Mutating a minibinder against an NlpC/P60 domain-containing protein

Target, an NlpC/P60 domain-containing protein from Staphylococcaceae: MEQRQAEQEAAEQQQAEQAQTQQVSTGGNAASVAHSVAAGKSYVYGGNSATAVDCSAFAQQFMKAYKGKSLPRTAAAQMSAGTQVSNPQPGDLVFFNGGSHVGVYIGNGQMVDALNPSAGVGQRSVSYVHGTVDGYFRY

Starting binder: MHISPDEVNRMAYELVPKGKFDEVMRLAYSGKKFEAIRLIKDNMPDVSVDDIKDFLHKMFGVQ

Here is the predicted structure of the unmutated complex.
């Protein structure tokens, strides 16, 4: 009885730790890191906090968590600081509409971004964003 | 003139529960700037047209 309950509690704790570690581990799955950074955040124009972000603040928080790199504050400056790639991979950034918006590419045409107050912070298709894709950039 | 981030957020979050934010966004991205301005003015008559234009620029990149 006591041993079986302790084993079950340890297994549940290990499962929670593995899920959390995979979501926040540096250099791990880009999608897991992007979702971990996105969790519990709202879109706020000009926001850059634990609870509120705009698109480029989200990209800053992602890239710090994912690669330990500090990006510039604005999407346009972020685009200028990156290296454009023709074969995007999870963890690259995707830019839109002349550098006015940025998302975190996670593969298969999907990204995680802080889009606007209505859509919020979350996963969506790259094609969801109106206008034009400027390209994909690696850091 | 440039509105503050607080005013941008106030205007945006006033439009969301009214169900108007997505309609404004669609109009703005479809090149229907005049209609987007009118819709915002109808819902916020005390906000100047210049401030509405600045909001559209900051929120959607519309010139």
């Amino acid at each position: 009885m006591e041993q079986r309950q302790a084993e079950q509690e340890a297994a549940e704790q290990q499962q929670a730790e593995q899920a959390q570690t995979q979501q926040v581990s540096t250099g791990g799955n880009a999608a897991s890191v992007a979702h971990s950074v996105a969790a519990g955040k709202s879109y706020v124009y000009g926001g850059n906090s634990a609870t509120a972000v705009d698109c480029s603040a989200f990209a800053q928080q992602f890239m710090k968590a994912y690669k330990g790199k500090s990006l510039p504050r604005t999407a346009a400056a972020q685009m200028s600081a990156g290296t454009q790639v023709s074969n995007p991979q999870p963890g690259d950034l995707v830019f839109f509409n002349g550098g006015s918006h940025v998302g975190v590419y996670i593969g298969n045409g999907q990204m995680v971004d802080a889009l606007n107050p209505s859509a919020g912070v979350g996963q969506r298709s790259v094609s969801y964003v109106h206008g034009t894709v400027d390209g994909y950039f690696r850091y | 003139m440039h509105i503050s981030p607080d005013e941008v957020n106030r205007m945006a979050y006033e439009l969301v529960p009214k169900g108007k934010f997505d309609e404004v966004m669609r109009l703005a991205y479809s090149g229907k700037k005049f209609e987007a301005i009118r819709l915002i003015k109808d819902n916020m008559p005390d906000v100047s047209v210049d401030d509405i234009k600045d909001f559209l620029h900051k929120m959607f990149g519309v010139q």

Nothing here was measured experimentally; all structures and binding effects were computational predictions.

1. Phe21→Thr/Met59→Val. In the starting binder, Phe21 lay against target Asn116, Pro117 and Ser118, and Met59 against target Tyr45 and Pro117. In silico, this mutant's affinity declined sharply relative to the start. No reliable bound structure emerged. Both short, branched side chains may have fallen short of the target loops.

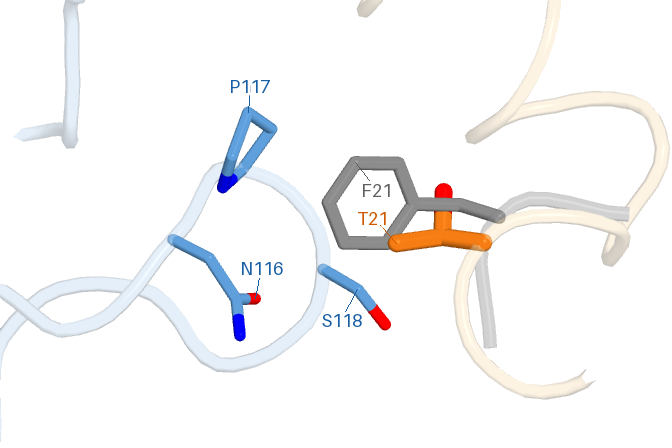
Phe21→Thr overlaid on the earlier pose, with the old side chain gray, the new one orange, and target Asn116, Pro117 and Ser118 blue. Dashes in these pictures mark polar contacts in a single prediction; the text counts only contacts that most of the models share.

2. Val8→Phe/Met25→His. Val8, on the binder's first helix, touched target Tyr45, while Met25, on the second, touched target His130. Summary of the prediction: a large setback. The binder could not be placed with confidence. A phenyl ring may have crowded target Tyr45, although either mutation could have been responsible.

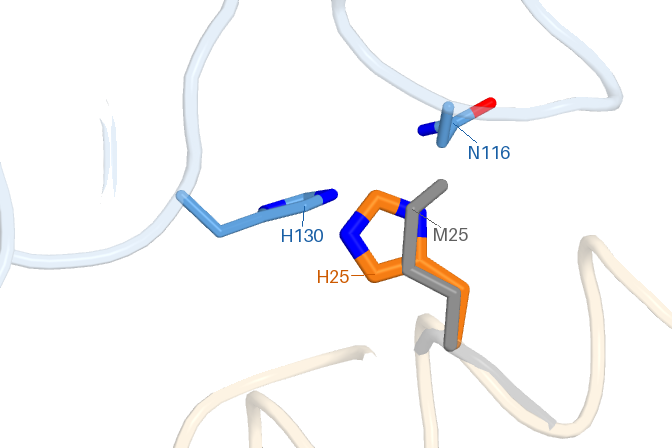
Met25→His overlaid on the earlier pose, near target Asn116 and His130.

3. Asn9→Leu/Tyr13→Val. Binder Asn9 rested on target Val44 and Tyr45 and hydrogen-bonded to the latter's backbone. Binder Tyr13 bonded to the backbone of target Tyr43 and touched target Pro117. On this prediction, the pair would make binding much weaker. No dependable pose was found, but leucine's side chain could not have supplied asparagine's hydrogen bond, a plausible cost.

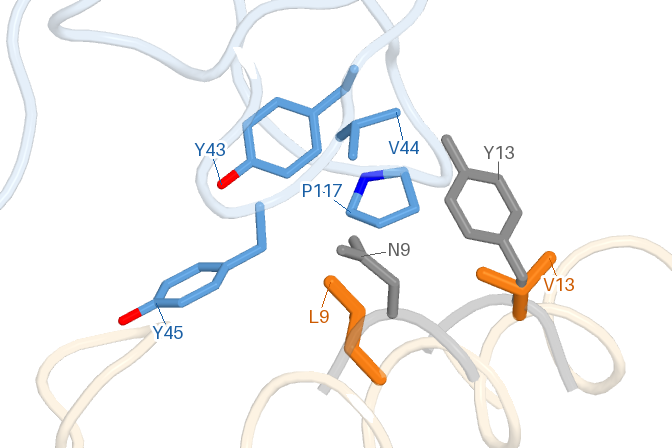
Asn9→Leu/Tyr13→Val on the earlier pose, with target Tyr43, Val44, Tyr45 and Pro117.

4. Asn9→Trp/Tyr13→Met. The same two binder residues, both hydrogen-bonded to the target backbone, were replaced. With these mutations introduced, what we saw in the model was far looser binding. The pose was again uncertain. Larger hydrophobic groups apparently did not make up for the lost polar contacts either.

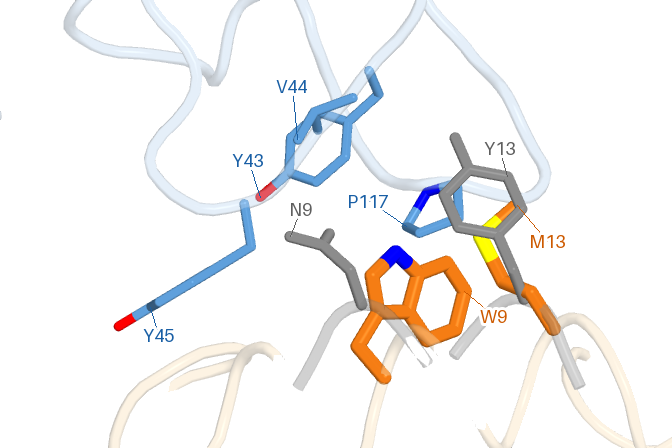
Asn9→Trp/Tyr13→Met on the earlier pose, with target Tyr43, Val44, Tyr45 and Pro117.

5. Tyr13→Asn/Arg26→Lys. Binder Tyr13 engaged target Tyr43 and Pro117, whereas binder Arg26 had no consistent partner on the target. Predicted effect on affinity: beneficial, making this mutant the running best. Neither new residue held a lasting target contact, so the contacts did not explain the gain. Binder Tyr13 appeared dispensable, which pointed to binder Asn9 as the likelier loss in the previous two mutants.

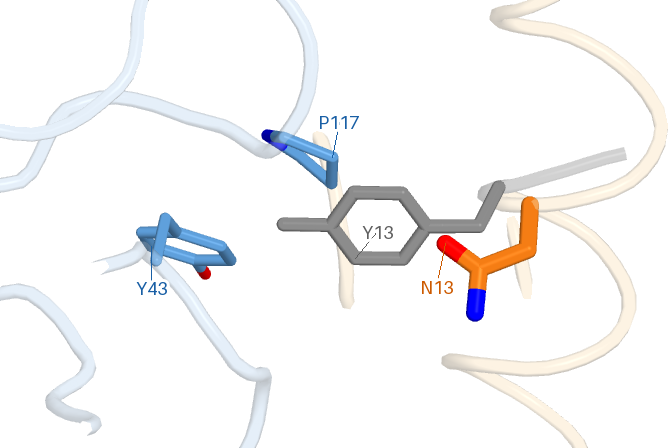
Tyr13→Asn, with target Tyr43 and Pro117.

6. Asn9→Gly/Lys58→Gln. Binder Asn9 held target Val44 and Tyr45, and Lys58, on the binder's fourth helix, also leaned on that tyrosine. This mutant was expected to bind far less tightly than the running best. Its contacts could not be assigned. Glycine removed the hydrogen-bonding side chain and may have loosened the helix, while losing the lysine could also have mattered.

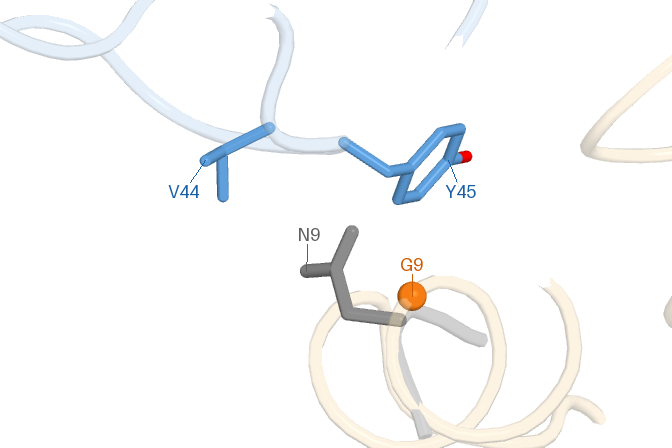
Asn9→Gly on the earlier pose, beside target Val44 and Tyr45.

7. Phe21→Trp/Met59→Gln. Binder Phe21 covered the target loop from Asn116 to Ser118, and binder Met59 touched its Pro117. In silico, affinity fell far below that of the running best. No trustworthy pose resulted. Tryptophan may have been too bulky, or glutamine too polar for the proline ring.

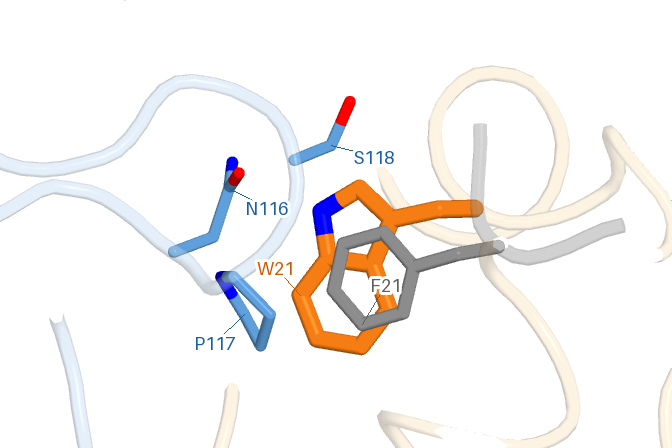
Phe21→Trp, with target Asn116, Pro117 and Ser118.

8. Phe21→Met/Met25→Asn. Binder Phe21 sat on that same loop, and binder Met25 on target His130. The computed result, in summary: a setback. Binder Met21 kept target Asn116 and Ser118 but lost Pro117, and binder Asn25 only grazed target Asn116. Binder Met59 shifted from target Pro117 to Tyr43, and binder Asp22 lost its bond to target Ser118. These losses probably outweighed the contacts gained nearby.

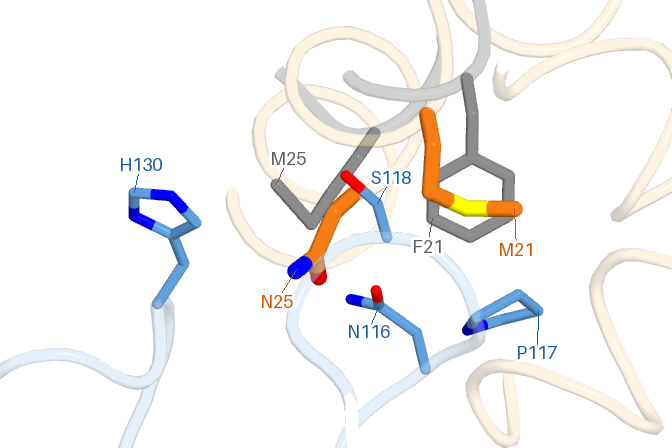
Phe21→Met/Met25→Asn, with target Asn116, Pro117, Ser118 and His130.

9. Pro5→Ile/Phe21→Trp. Binder Pro5 touched target Tyr45, and binder Phe21 the loop around target Pro117. On this prediction, the mutations would weaken binding greatly. Both new residues kept those partners, yet binder Asn9, Ala12 and Asp22 lost target Val44, Pro117 and Ser118, respectively. Binder Tyr29 and Met59 gained contacts, suggesting that added bulk had shifted the binder into a poorer fit.

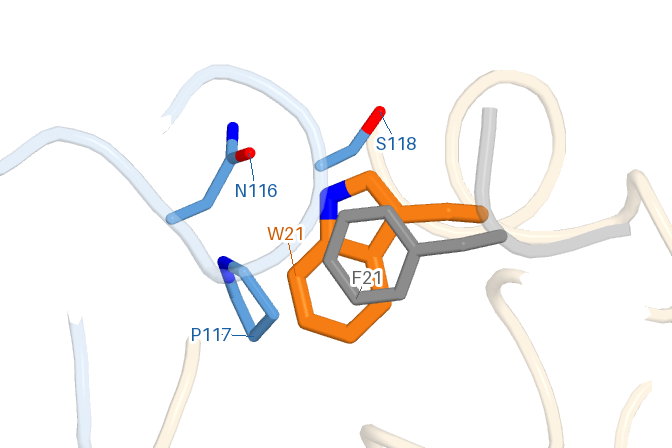
Phe21→Trp beside target Asn116, Pro117 and Ser118.

10. Ala12→Trp/Tyr29→Gln. Binder Ala12 sat against target Pro117, and binder Tyr29 against target His130. When these mutations were introduced, predicted binding became far looser. The model settled on no clear arrangement. An indole probably could not fit where a methyl group had, and the loss of the tyrosine ring may have added to the cost.

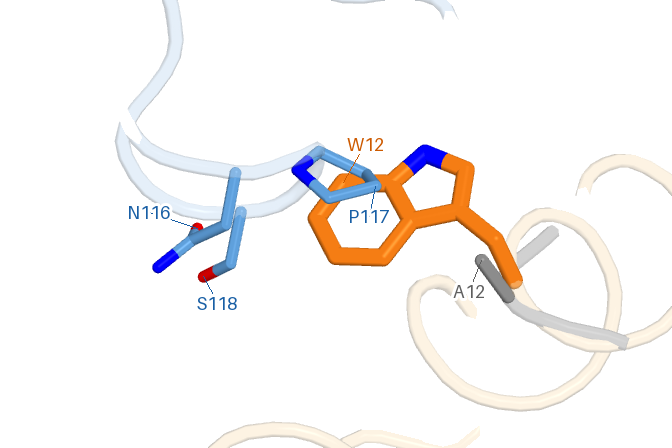
Ala12→Trp on the earlier pose, with target Asn116, Pro117 and Ser118.

11. Ala12→Met/Asp22→Leu. Binder Ala12 touched target Pro117, and binder Asp22 hydrogen-bonded to target Ser118. Expected effect on affinity: strongly detrimental. Without a reliable pose, crowding by methionine and leucine's inability to bond to the serine both remained possible causes.

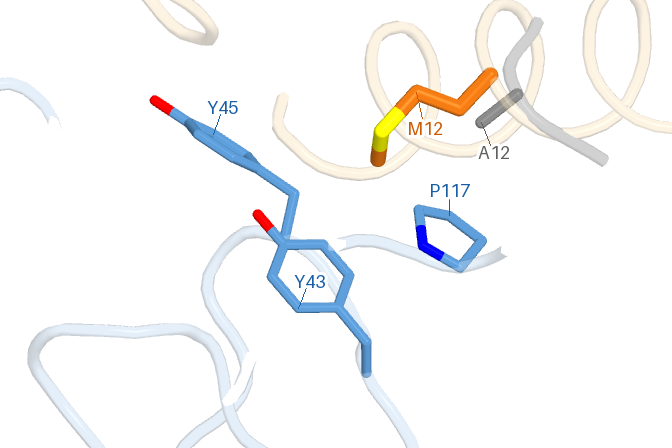
Ala12→Met, with target Tyr43, Tyr45 and Pro117.

12. Tyr29→Phe/Met59→Ala. Binder Tyr29 lay on target His130, and binder Met59 on target Pro117. This mutant was predicted to bind much less tightly than the running best. Its placement was unresolved. Since phenylalanine retained the ring, shortening the methionine seemed the likelier cause, though a role for the tyrosine hydroxyl was not excluded.

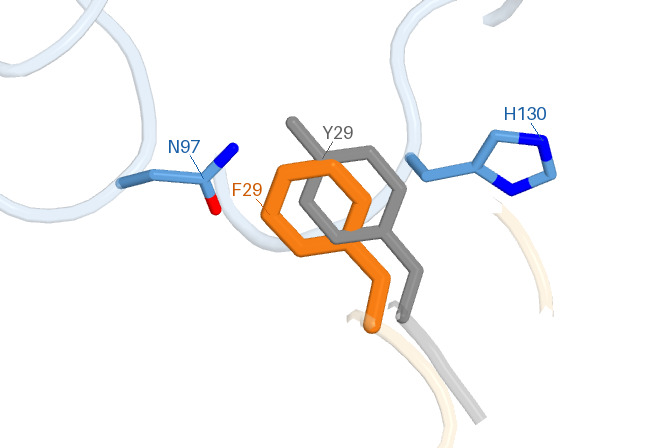
Tyr29→Phe, with target Asn97 and His130.

13. Pro5→Lys/Phe21→Gln. Binder Pro5 met target Tyr45, and binder Phe21 met target Asn116, Pro117 and Ser118. In silico, affinity improved, and this mutant became the running best. Binder Lys5 reached target Tyr45 and Gly46, while binder Gln21 kept target Asn116 and Ser118. Binder Asp22 traded its bond to target Ser118 for bonds to target Asn116 and Tyr128, and binder Met25 moved from target His130 to Leu115. Lysine's reach or the new bonds may have offset the reduced packing on target Pro117.

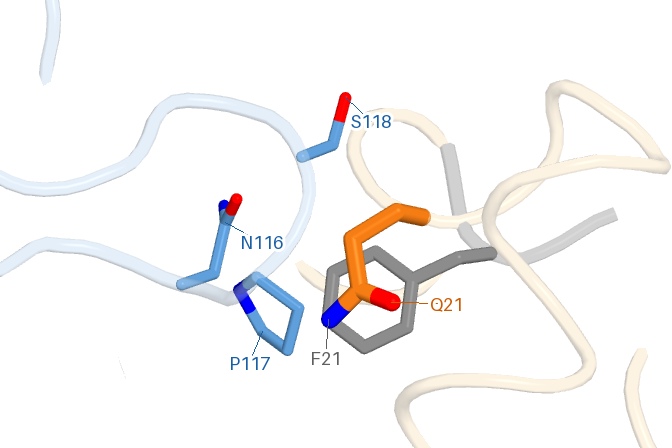
Phe21→Gln, with target Asn116, Pro117 and Ser118.

14. His57→Lys/Lys58→Asn. Binder His57 made no persistent target contact, but binder Lys58 lay against target Tyr45. Summary of the prediction: a major setback. No convincing complex was obtained. Asparagine lacked lysine's long aliphatic stretch, which may have been needed against the aromatic ring.

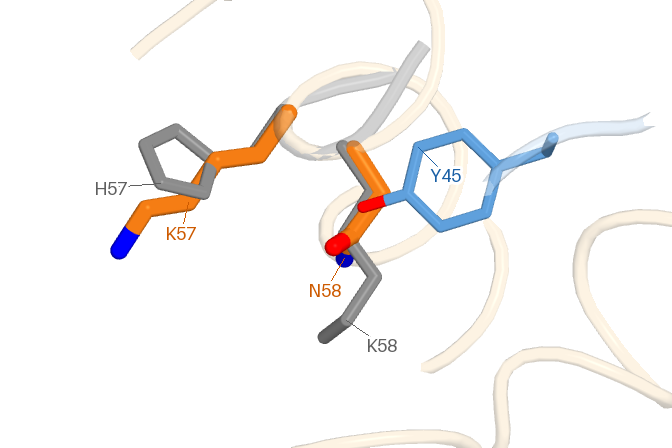
His57→Lys/Lys58→Asn on the earlier pose, near target Tyr45.

15. Lys5→Asp/Gln21→Phe. Binder Lys5 touched target Tyr45 and Gly46, and binder Gln21 touched target Asn116 and Ser118. On this prediction, the pair would make binding weaker. Binder Asp5 kept only target Tyr45. Binder Phe21 regained target Pro117, while binder Asp22 returned from target Asn116 and Tyr128 to Ser118. The short, acidic aspartate may have suited its site less well than lysine, although its effect was not isolated.

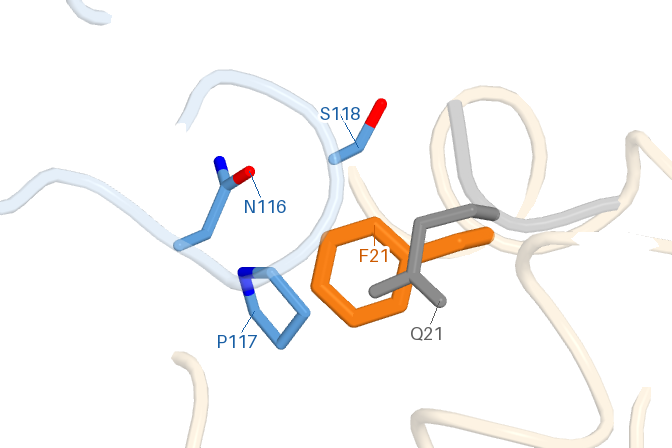
Gln21→Phe with the old binder overlaid on the new pose, beside target Asn116, Pro117 and Ser118.

16. Gln21→Phe/Met25→Glu. Binder Gln21 contacted target Asn116 and Ser118, and binder Met25 contacted target Leu115. With these mutations introduced, what we saw was tighter predicted binding, and the mutant became the running best. Binder Phe21 again covered target Pro117. Binder Glu25 lay against target His130 and hydrogen-bonded to target Asn116, while binder Asp22 let go of target Asn116 and Tyr128. The carboxylate plausibly suited this polar patch, leaving the phenyl ring to cover the proline.

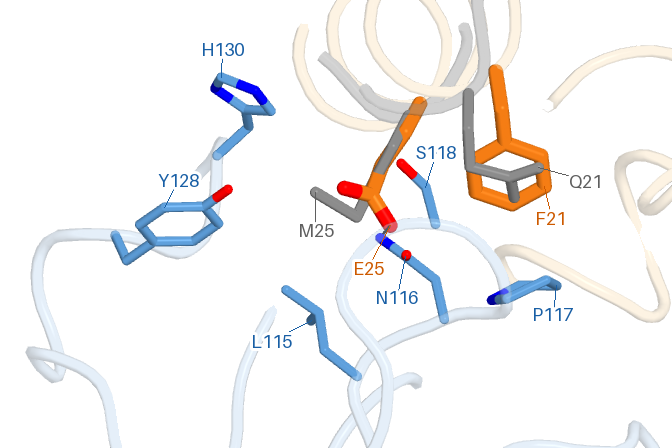
Gln21→Phe/Met25→Glu, with target Leu115 through Ser118, Tyr128 and His130.

17. Glu25→Met/Lys26→Arg. Binder Glu25 bonded to target Asn116, and both it and binder Lys26 now touched target His130. Computed effect on affinity: strongly detrimental. Binder Met25 merely brushed target Asn116, and binder Arg26 scarcely reached target His130. The lost hydrogen bond and thinner packing probably both contributed.

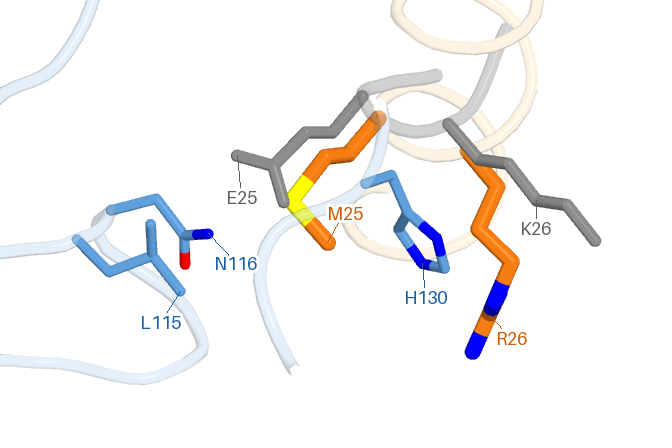
Glu25→Met/Lys26→Arg, with target Leu115, Asn116 and His130.

The overall best was mutant 16, which differed from the start by Pro5→Lys/Tyr13→Asn/Met25→Glu/Arg26→Lys. It was predicted to bind far better than the starting design, with a confidently modelled interface.

Final binder: MHISKDEVNRMANELVPKGKFDEVEKLAYSGKKFEAIRLIKDNMPDVSVDDIKDFLHKMFGVQ

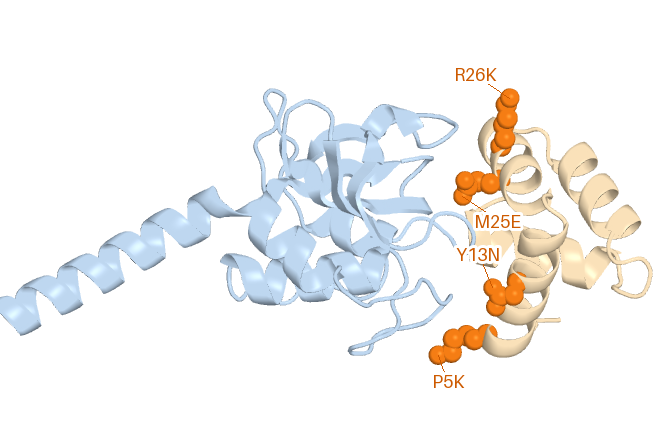
The final complex, with the target pale blue, the binder pale orange and side chains that differ from the start as orange spheres.

The predictions favored a binder that held two loop regions, although mutations always came in pairs, so individual preferences remained inferences. Around target Tyr45, they favored binder Asn9 for its hydrogen bond to the target backbone, supported by a compact Val8 and the long chains of Lys5, Lys58 and Met59. Over target Pro117 and Ser118, they favored binder Val16 and Phe21 for packing and Asp22 for hydrogen bonding, with glutamine also workable at binder position 21 alongside Lys5. Toward target Asn116 and His130, they favored a hydrogen-bonding glutamate at binder position 25, with binder Lys26 and Tyr29 against the histidine.

The binder changes to avoid, on these predictions, were replacing Asn9, adding bulk at positions 8 or 12, placing threonine or tryptophan at 21, making position 22 hydrophobic, and giving up the long aliphatic stretches at 58 and 59.